# Designing a minibinder for a DUF4864 protein

The target was a DUF4864 domain-containing protein from Lichenihabitantaceae.

Target sequence: MADGDAPDAAAQTAIQSVITQQLNALQSEDGTTAESFASPGIKEKFPDPGAFMSMVHQSYSALVHPKSTHFGDLSQTALGLVQKMTIVDSKGGVWTAAYTMTQVDGQWRISGCFMLKSEAVEA

Starting binder: MSKKKRRELGDKIIDLFFEMLDYVSSKDFDPDDPEHMRKLFRLIRKYVKLLERSGSSEDIKRPWNFSDTQEEIFEFIESMAKEFLKELKQ

In silico complex, binder last:
């Protein structure tokens, strides 16, 4: 029997597809398409797709031209399903992103993105 | 630190942040109960130590689509973590 409320494989595939499509739009500087994969609250905060792209460049620039990305765990939280992703940026920095996901009319949409850079100070 | 160890540290920090968020968001959480606050402080102390080990000078970047309630909880956790960081550096 399943232990707790694990997401199924179809949801995982759909969520990862949504995130991948937004990443592609970000790399193309296509703010309109990138916002289309986000929840309606994003459009309320950033009605101008150019403002959305500026926020991404200012606070989430590692998402725009990463060396690599690898999906991690998908888990249930108080904010809904959270899909982790490891990012290696162009300078070798390692980031952990956590995408909070919601459904809008039966389709997965990104409701938020947490990012933390691990610089690992040597003792 | 290897790329694998940096990923593992980042994962732990984010897991702990959501653990704190889940705990504070639960219907059973009572900020007037000393046991509940002791558990929250233990989680925050652990979180602060992991942040310090990661070398990040900034906390987790805010989601761009928090509800007002979730943002208040995030700010509460962040404010307490800032105070613990000050105490560690004194």
């Amino acid at each position: 029997m399943a232990d707790g409320d694990a997401p199924d494989a179809a949801a995982q595939t759909a969520i990862q597809s949504v995130i991948t499509q937004q990443l592609n739009a970000l790399q193309s500087e296509d703010g309109t398409t990138a916002e289309s994969f986000a929840s309606p609250g994003i459009k309320e905060k950033f009605p101008d797709p150019g403002a959305f792209m500026s926020m991404v460049h200012q606070s989430y620039s590692a998402l725009v031209h990463p060396k690599s990305t690898h999906f991690g765990d998908l888990s249930q939280t108080a904010l809904g399903l959270v899909q982790k992703m490891t990012i290696v940026d162009s300078k070798g920095g390692v980031w952990t992103a956590a995408y909070t996901m919601t459904q809008v009319d039966g389709q997965w949409r990104i409701s938020g993105c947490f990012m933390l850079k691990s610089e690992a100070v040597e003792a | 630190m290897s790329k694998k160890k940096r990923r593992e540290l980042g994962d732990k920090i984010i897991d702990l942040f959501f653990e704190m968020l889940d705990y504070v968001s639960s219907k059973d959480f009572d900020p007037d109960d000393p046991e509940h606050m002791r558990k929250l402080f233990r989680l925050i102390r652990k979180y602060v130590k992991l942040l310090e080990r990661s070398g990040s000078s900034e906390d987790i970047k805010r989601p761009w689509n928090f509800s007002d309630t979730q943002e208040e909880i995030f700010e509460f956790i962040e404010s307490m973590a800032k105070e613990f960081l000050k105490e560690l550096k004194q």

All structures and effects described here are a model's predictions, plausible but never checked by measurement.

## The first helix and the loop around residue 64

The first step combined arginine 6 to tyrosine with tryptophan 64 to arginine, and likely lost on binding against the starting design. The binder's Trp64 had nestled among target residues including Ile42, Met55 and Ile110. Arginine reached only Ser59 and Tyr60, and the binder shifted. Giving up that greasy contact was a plausible cost, though Tyr6, in the first helix, also dropped a backbone hydrogen bond to the target's Ser118.

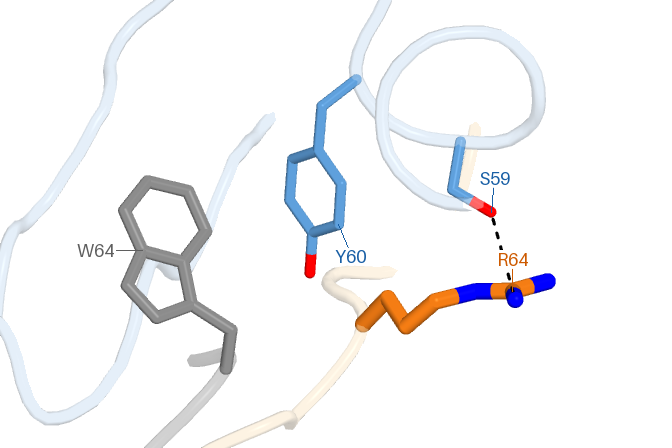
Tryptophan 64 to arginine near Ser59 and Tyr60, with the old side chain gray, the new one orange and target residues blue. Dashes in these pictures mark polar contacts in a single prediction; the text follows the consensus of the predictions, so the two can differ.

Next came aspartate 15 to lysine with lysine 61 to methionine, which impaired predicted binding. The binder's Asp15 had formed a salt bridge with the target's Lys84, something a second positive charge cannot do. In the loop, Met61 lost a backbone pairing with the target's Met115. Either loss could have mattered.

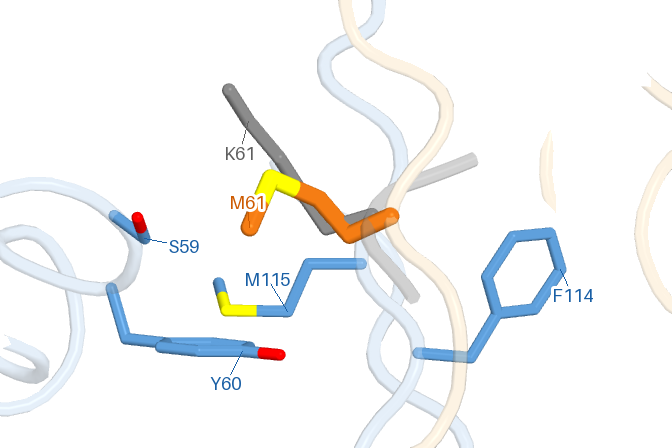
Lysine 61 to methionine, with target Ser59, Tyr60 and Met115.

In this binder, glycine 10 to asparagine, glycine 55 to serine and phenylalanine 66 to leucine together reduced modelled binding. Asn10 gained hydrogen bonds to the target's Thr96 and Ser118, but the binder's Arg6 lost its hold there. Ser55 only grazed the target, and the smaller Leu66 largely withdrew from its Leu79 and Phe114. The new polar bonds apparently could not cover the losses.

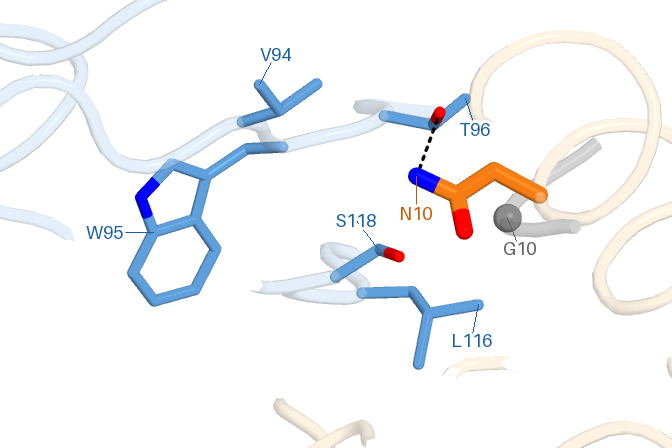
Glycine 10 to asparagine, with target Thr96, Leu116 and Ser118.

When arginine 62 to methionine and proline 63 to serine were introduced, computed binding stayed about the same. Met62 gave up a backbone hydrogen bond to the target's Tyr60, while Ser63 still lay against Phe114. Neither original loop side chain seemed essential.

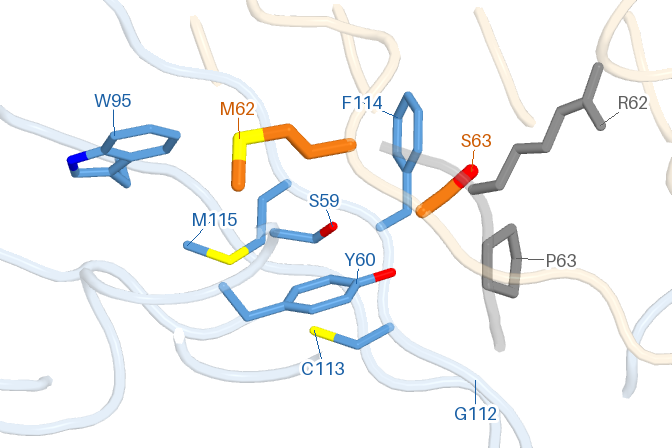
Arginine 62 to methionine and proline 63 to serine, with target Tyr60, Gly112 and Phe114.

## Around the target's Thr77 to Leu79 and Ser111

As a variant of the running best, aspartate 22 to lysine was a weaker predicted binder. Asp22, on the first helix, had touched the target's Thr77 and hydrogen-bonded to the backbone of Ala78. Lysine kept only a loose association with Ala78, probably because its amine cannot accept a hydrogen bond as a carboxylate does.

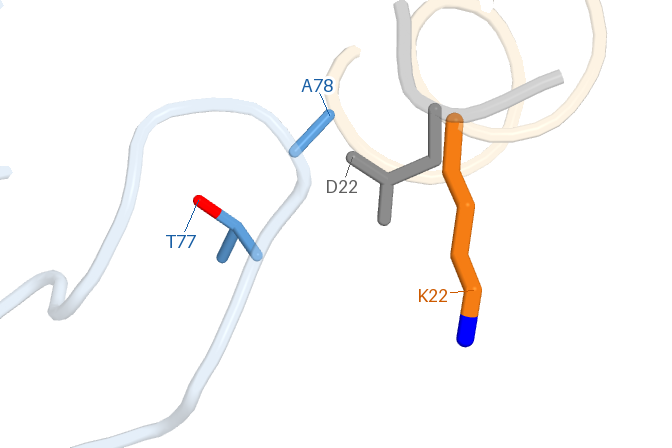
Aspartate 22 to lysine, with target Thr77 and Ala78.

From what the model said, isoleucine 13 to tyrosine, phenylalanine 18 to leucine and asparagine 65 to aspartate likely diminished binding. Tyr13 still met the target's Leu116, and Asp65 kept the bonds to Ser39 and Ser111. Leu18 no longer reached Thr77, Leu79 or Thr100, but no single mutation could be blamed.

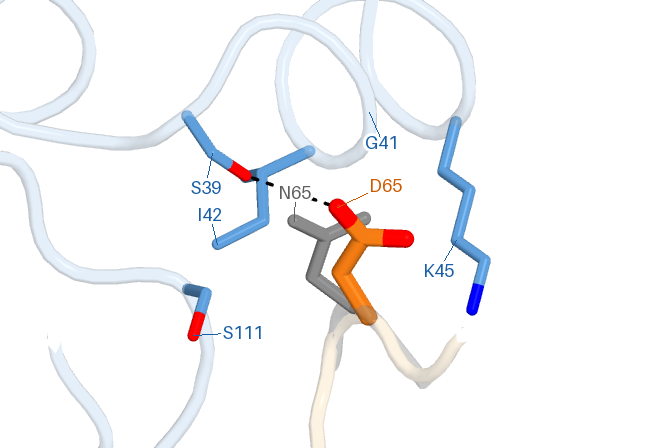
Asparagine 65 to aspartate, with target Ser39, Ile42 and Ser111.

Against the running best, aspartate 11 to asparagine with asparagine 65 to glycine likely tied on binding. The neutral Asn11 settled against the target's Lys84, while Gly65 surrendered the hydrogen bonds to Ser39 and Ser111. Those bonds may have been worth little, or the two changes may have cancelled.

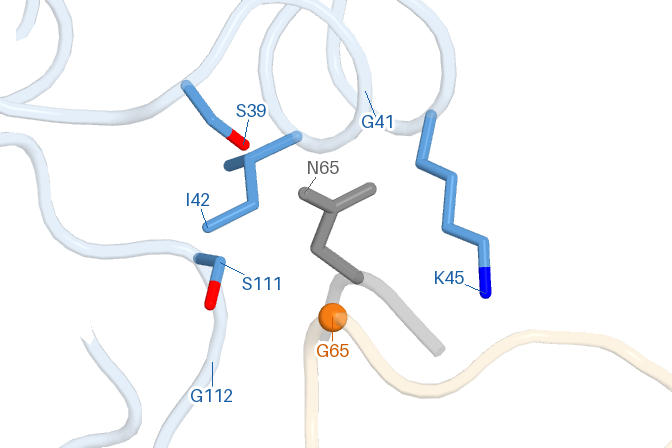
Asparagine 65 to glycine, with target Ser39, Ser111 and Gly112.

Phenylalanine 18 to tryptophan with leucine 21 to phenylalanine impaired modelled binding. The larger rings found no new partners: Trp18 lost the target's Phe114, and Phe21 met only Leu79, as leucine had. This hydrophobic patch seemed to have little use for extra bulk.

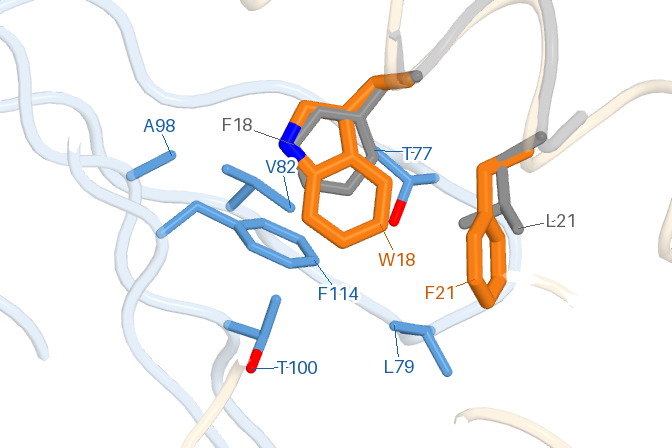
Phenylalanine 18 to tryptophan and leucine 21 to phenylalanine, with target Leu79, Val82 and Phe114.

## Along the target's Phe114 to Val121

Arginine 53 to lysine with isoleucine 60 to leucine boosted predicted binding, and this design became the running best. Neither new side chain held a lasting contact, although Ile60, in the loop, had rested on the target's Phe114 and Leu116. Elsewhere, the binder's Ser56 gained a hydrogen bond to the target's Lys117 backbone, and its Glu71 a salt bridge to Lys45. Both had also appeared in losing variants, so the contacts did not explain the gain.

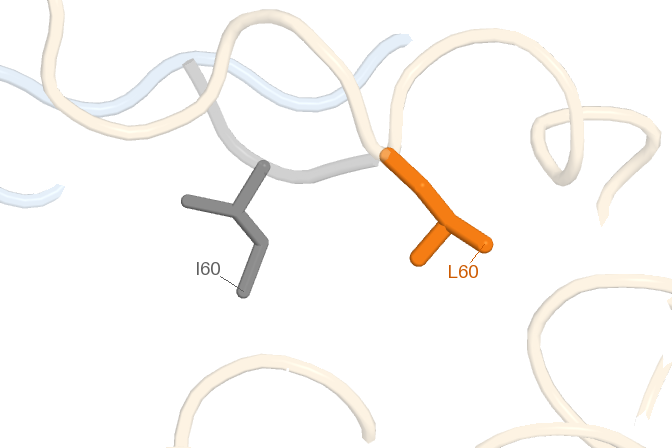
Isoleucine 60 to leucine, with no target residue near enough to draw.

With arginine 6 to lysine, aspartate 68 to proline and threonine 69 to glutamate introduced, expected binding weakened. Lys6 preserved arginine's contacts with the target's Val94 and Ser118. The other two positions stayed clear of the target, yet the binder moved, perhaps because proline, lacking a backbone NH, altered the third helix.

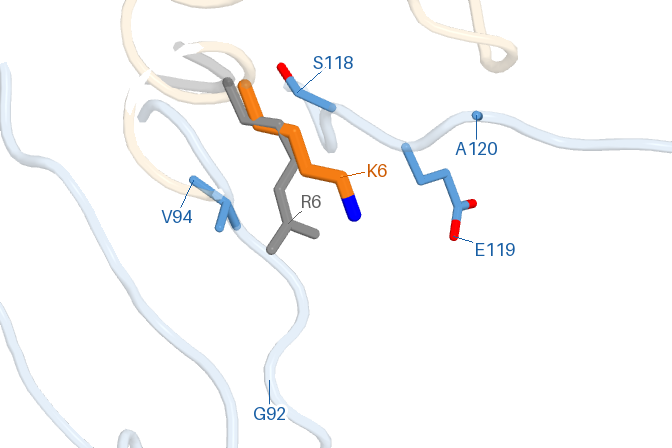
Arginine 6 to lysine, with target Val94 and Ser118.

## The two ends of the first helix

Aspartate 22 to glutamate gave a weaker binder in the model. Glu22 kept the charge, the contact with the target's Thr77 and the hydrogen bond to Ala78. Its extra carbon may have nudged the helix, since the binder's Phe18 left Thr77 and other hydrophobic contacts rearranged.

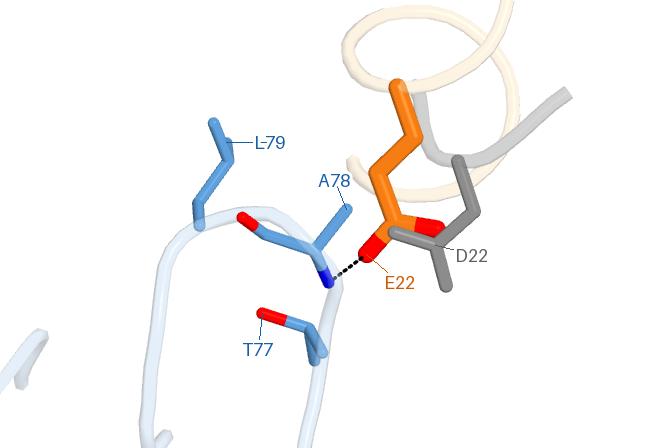
Aspartate 22 to glutamate, with target Thr77, Ala78 and Leu79.

According to the model, lysine 3 to phenylalanine with proline 63 to asparagine likely enhanced binding, and both were carried forward. Lys3 had reached only the target's Val94, whereas Phe3 covered Thr86, Val88 and Val94, a strand surface well suited to a flat, nonpolar ring. The binder's Arg7 also gained hydrogen bonds to the target's Thr86 and Phe71 backbone. Asn63 touched the target only lightly, making Phe3 the likelier contributor, though it was never tested alone.

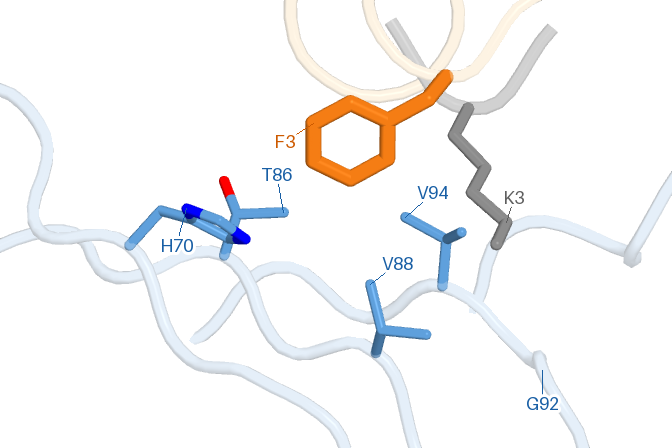
Lysine 3 to phenylalanine, with target Thr86, Val88 and Val94.

Against the running best, arginine 6 to lysine with aspartate 22 to asparagine likely tied on binding. Lys6 made a backbone hydrogen bond to the target's Ser118, and Asn22 kept the bond to Ala78 while leaving Thr77. Alongside the lysine and glutamate results, this suggested that position 22 needed a short hydrogen-bond acceptor more than a charge.

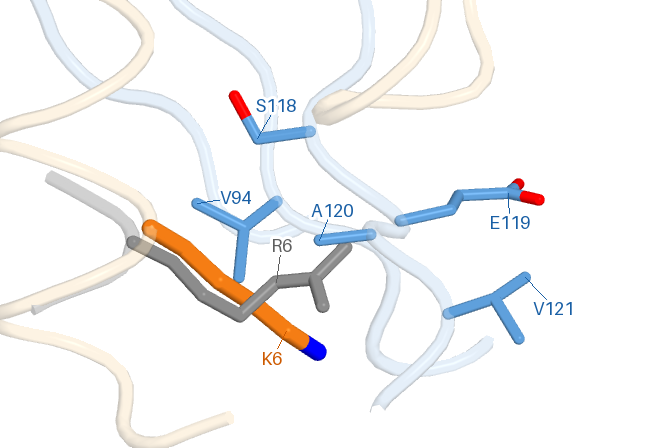
Arginine 6 to lysine, with target Val94, Ser118 and Ala120.

Arginine 6 to proline, glycine 10 to tyrosine and aspartate 11 to leucine sharply impaired predicted binding. The model could no longer place the binder reliably, so no new contacts could be read. Proline may have distorted the helix, or tyrosine may have crowded the spot where glycine had lain near the target's Thr96.

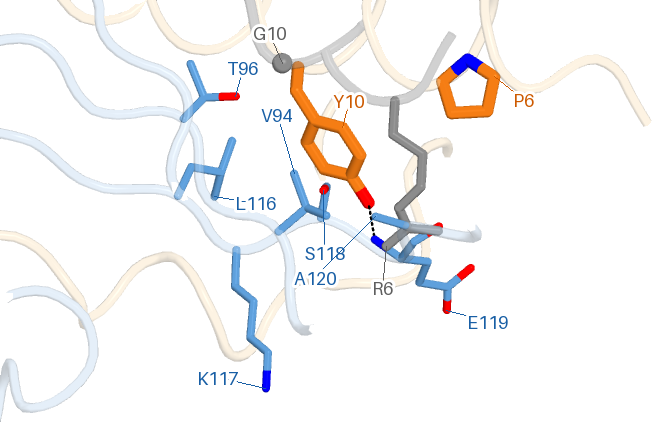
Arginine 6 to proline and glycine 10 to tyrosine, with target Val94, Thr96 and Ser118.

Arginine 7 to phenylalanine with serine 56 to lysine reduced computed binding. Phe7 lay on the target's Thr86 and Val94 but could not replace arginine's hydrogen bonds, and the binder's Phe3 slipped off Thr86. Lys56 lost serine's bond to the target's Lys117 backbone. Both positions had probably been served by their hydrogen bonding.

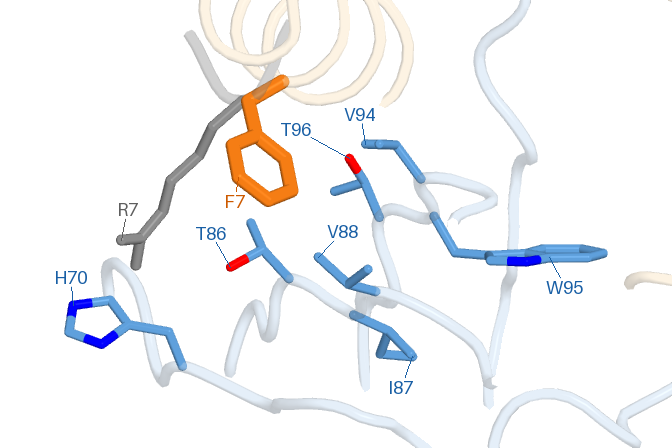
Arginine 7 to phenylalanine, with target His70, Thr86 and Val94.

## The target's Leu79 and the strand from Ser111

When tyrosine 47 to lysine and glutamine 70 to asparagine went in, modelled binding weakened. Tyr47, on the second helix, had brushed the target's Phe114, and Gln70, on the third, had leaned on Leu79. Neither replacement stayed in touch. The shorter amide may have lacked reach, and losing the tyrosine may have loosened the binder's own core.

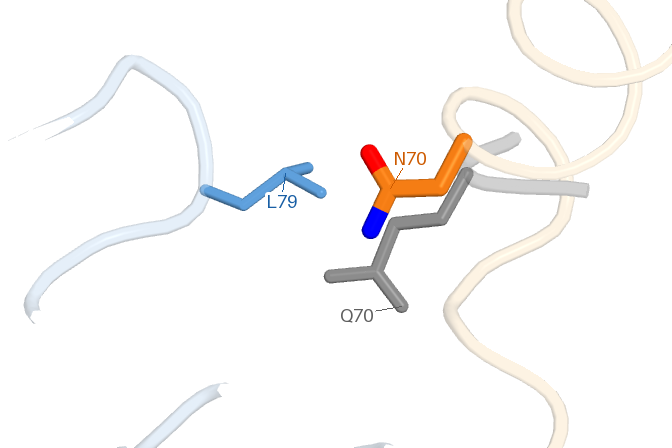
Glutamine 70 to asparagine, with target Leu79.

As a variant of the running best, arginine 6 to lysine, phenylalanine 18 to leucine and leucine 21 to histidine made a stronger predicted binder, which took its place. Lys6 added the backbone bond to the target's Ser118, Leu18 retained Thr77 and Val82, and His21 stayed on Leu79. The binder's Phe66 also reached the target's Cys113. Yet positions 18 and 21 had lost partners, and Lys6 and Leu18 had each featured in a losing design, so the cause remained unclear.

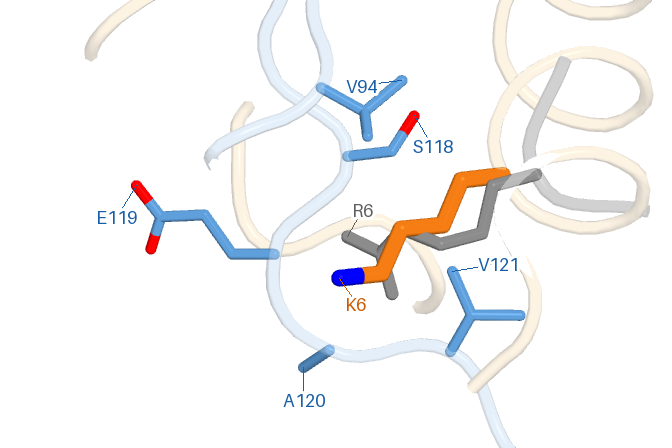
Arginine 6 to lysine, with target Val94, Ser118 and Glu119.

From what the model said, asparagine 65 to glycine, now on its own, likely enhanced binding, and it was kept. By this point Asn65 made only a backbone hydrogen bond to the target's Tyr60, and glycine merely skimmed Ser111 and Gly112. Its flexibility may have let the loop settle, as the binder's Ser54 gained a bond to the target's Ser118 and its Ser56 met Leu116. The earlier tie had involved a different background and a second mutation.

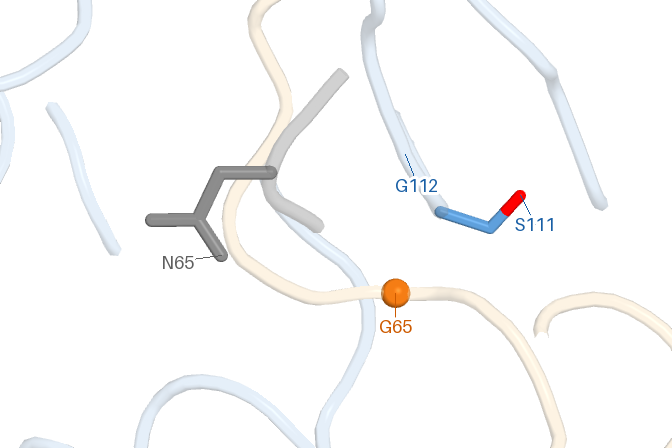
Asparagine 65 to glycine, with target Ser111 and Gly112.

## The whole interface

That design was the overall best, with a confidently modelled interface and far better predicted binding than the start. It carried Phe3, Lys6, Leu18, His21, Lys53, Leu60, Asn63 and Gly65.

Final binder: MSFKKKRELGDKIIDLFLEMHDYVSSKDFDPDDPEHMRKLFRLIRKYVKLLEKSGSSEDLKRNWGFSDTQEEIFEFIESMAKEFLKELKQ

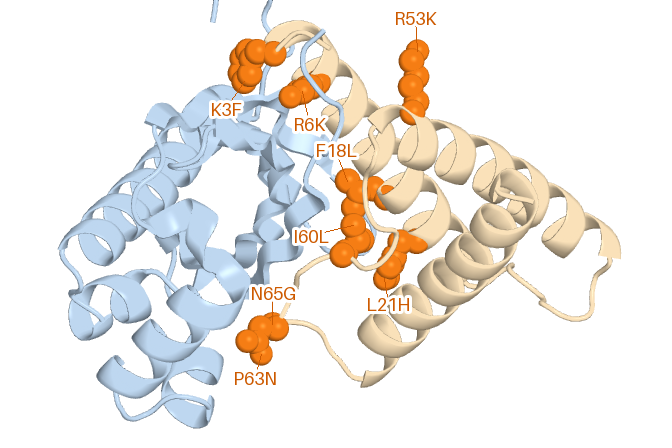
The final complex, with the target pale blue, the binder pale orange and the mutated side chains as orange spheres.

Along the binder's first helix, the predictions favored an aromatic ring at position 3 over the target's Val88 and Val94, lysine or arginine at 6, and a hydrogen-bonding arginine at 7. They also favored glycine at 10, an acid at 15 facing the target's Lys84, and a short acceptor at 22 for the Ala78 backbone. The target's Phe114 drew hydrophobic side chains from binder positions 14, 17 and 18, with leucine sufficient at 18 alongside His21.

Beyond that helix, the predictions favored serine at binder position 56 for the target's Lys117 backbone, tryptophan at 64 against Ile42 and Met55, a flexible glycine at 65, and phenylalanine at 66 and glutamine at 70 on Leu79. They argued against lysine at 15 or 22, a longer acid at 22, larger rings at 18 and 21, and proline or crowding around 6 and 10. Most of these preferences came from combined mutations, so those at 22 and 65, each tested singly, had the most direct support.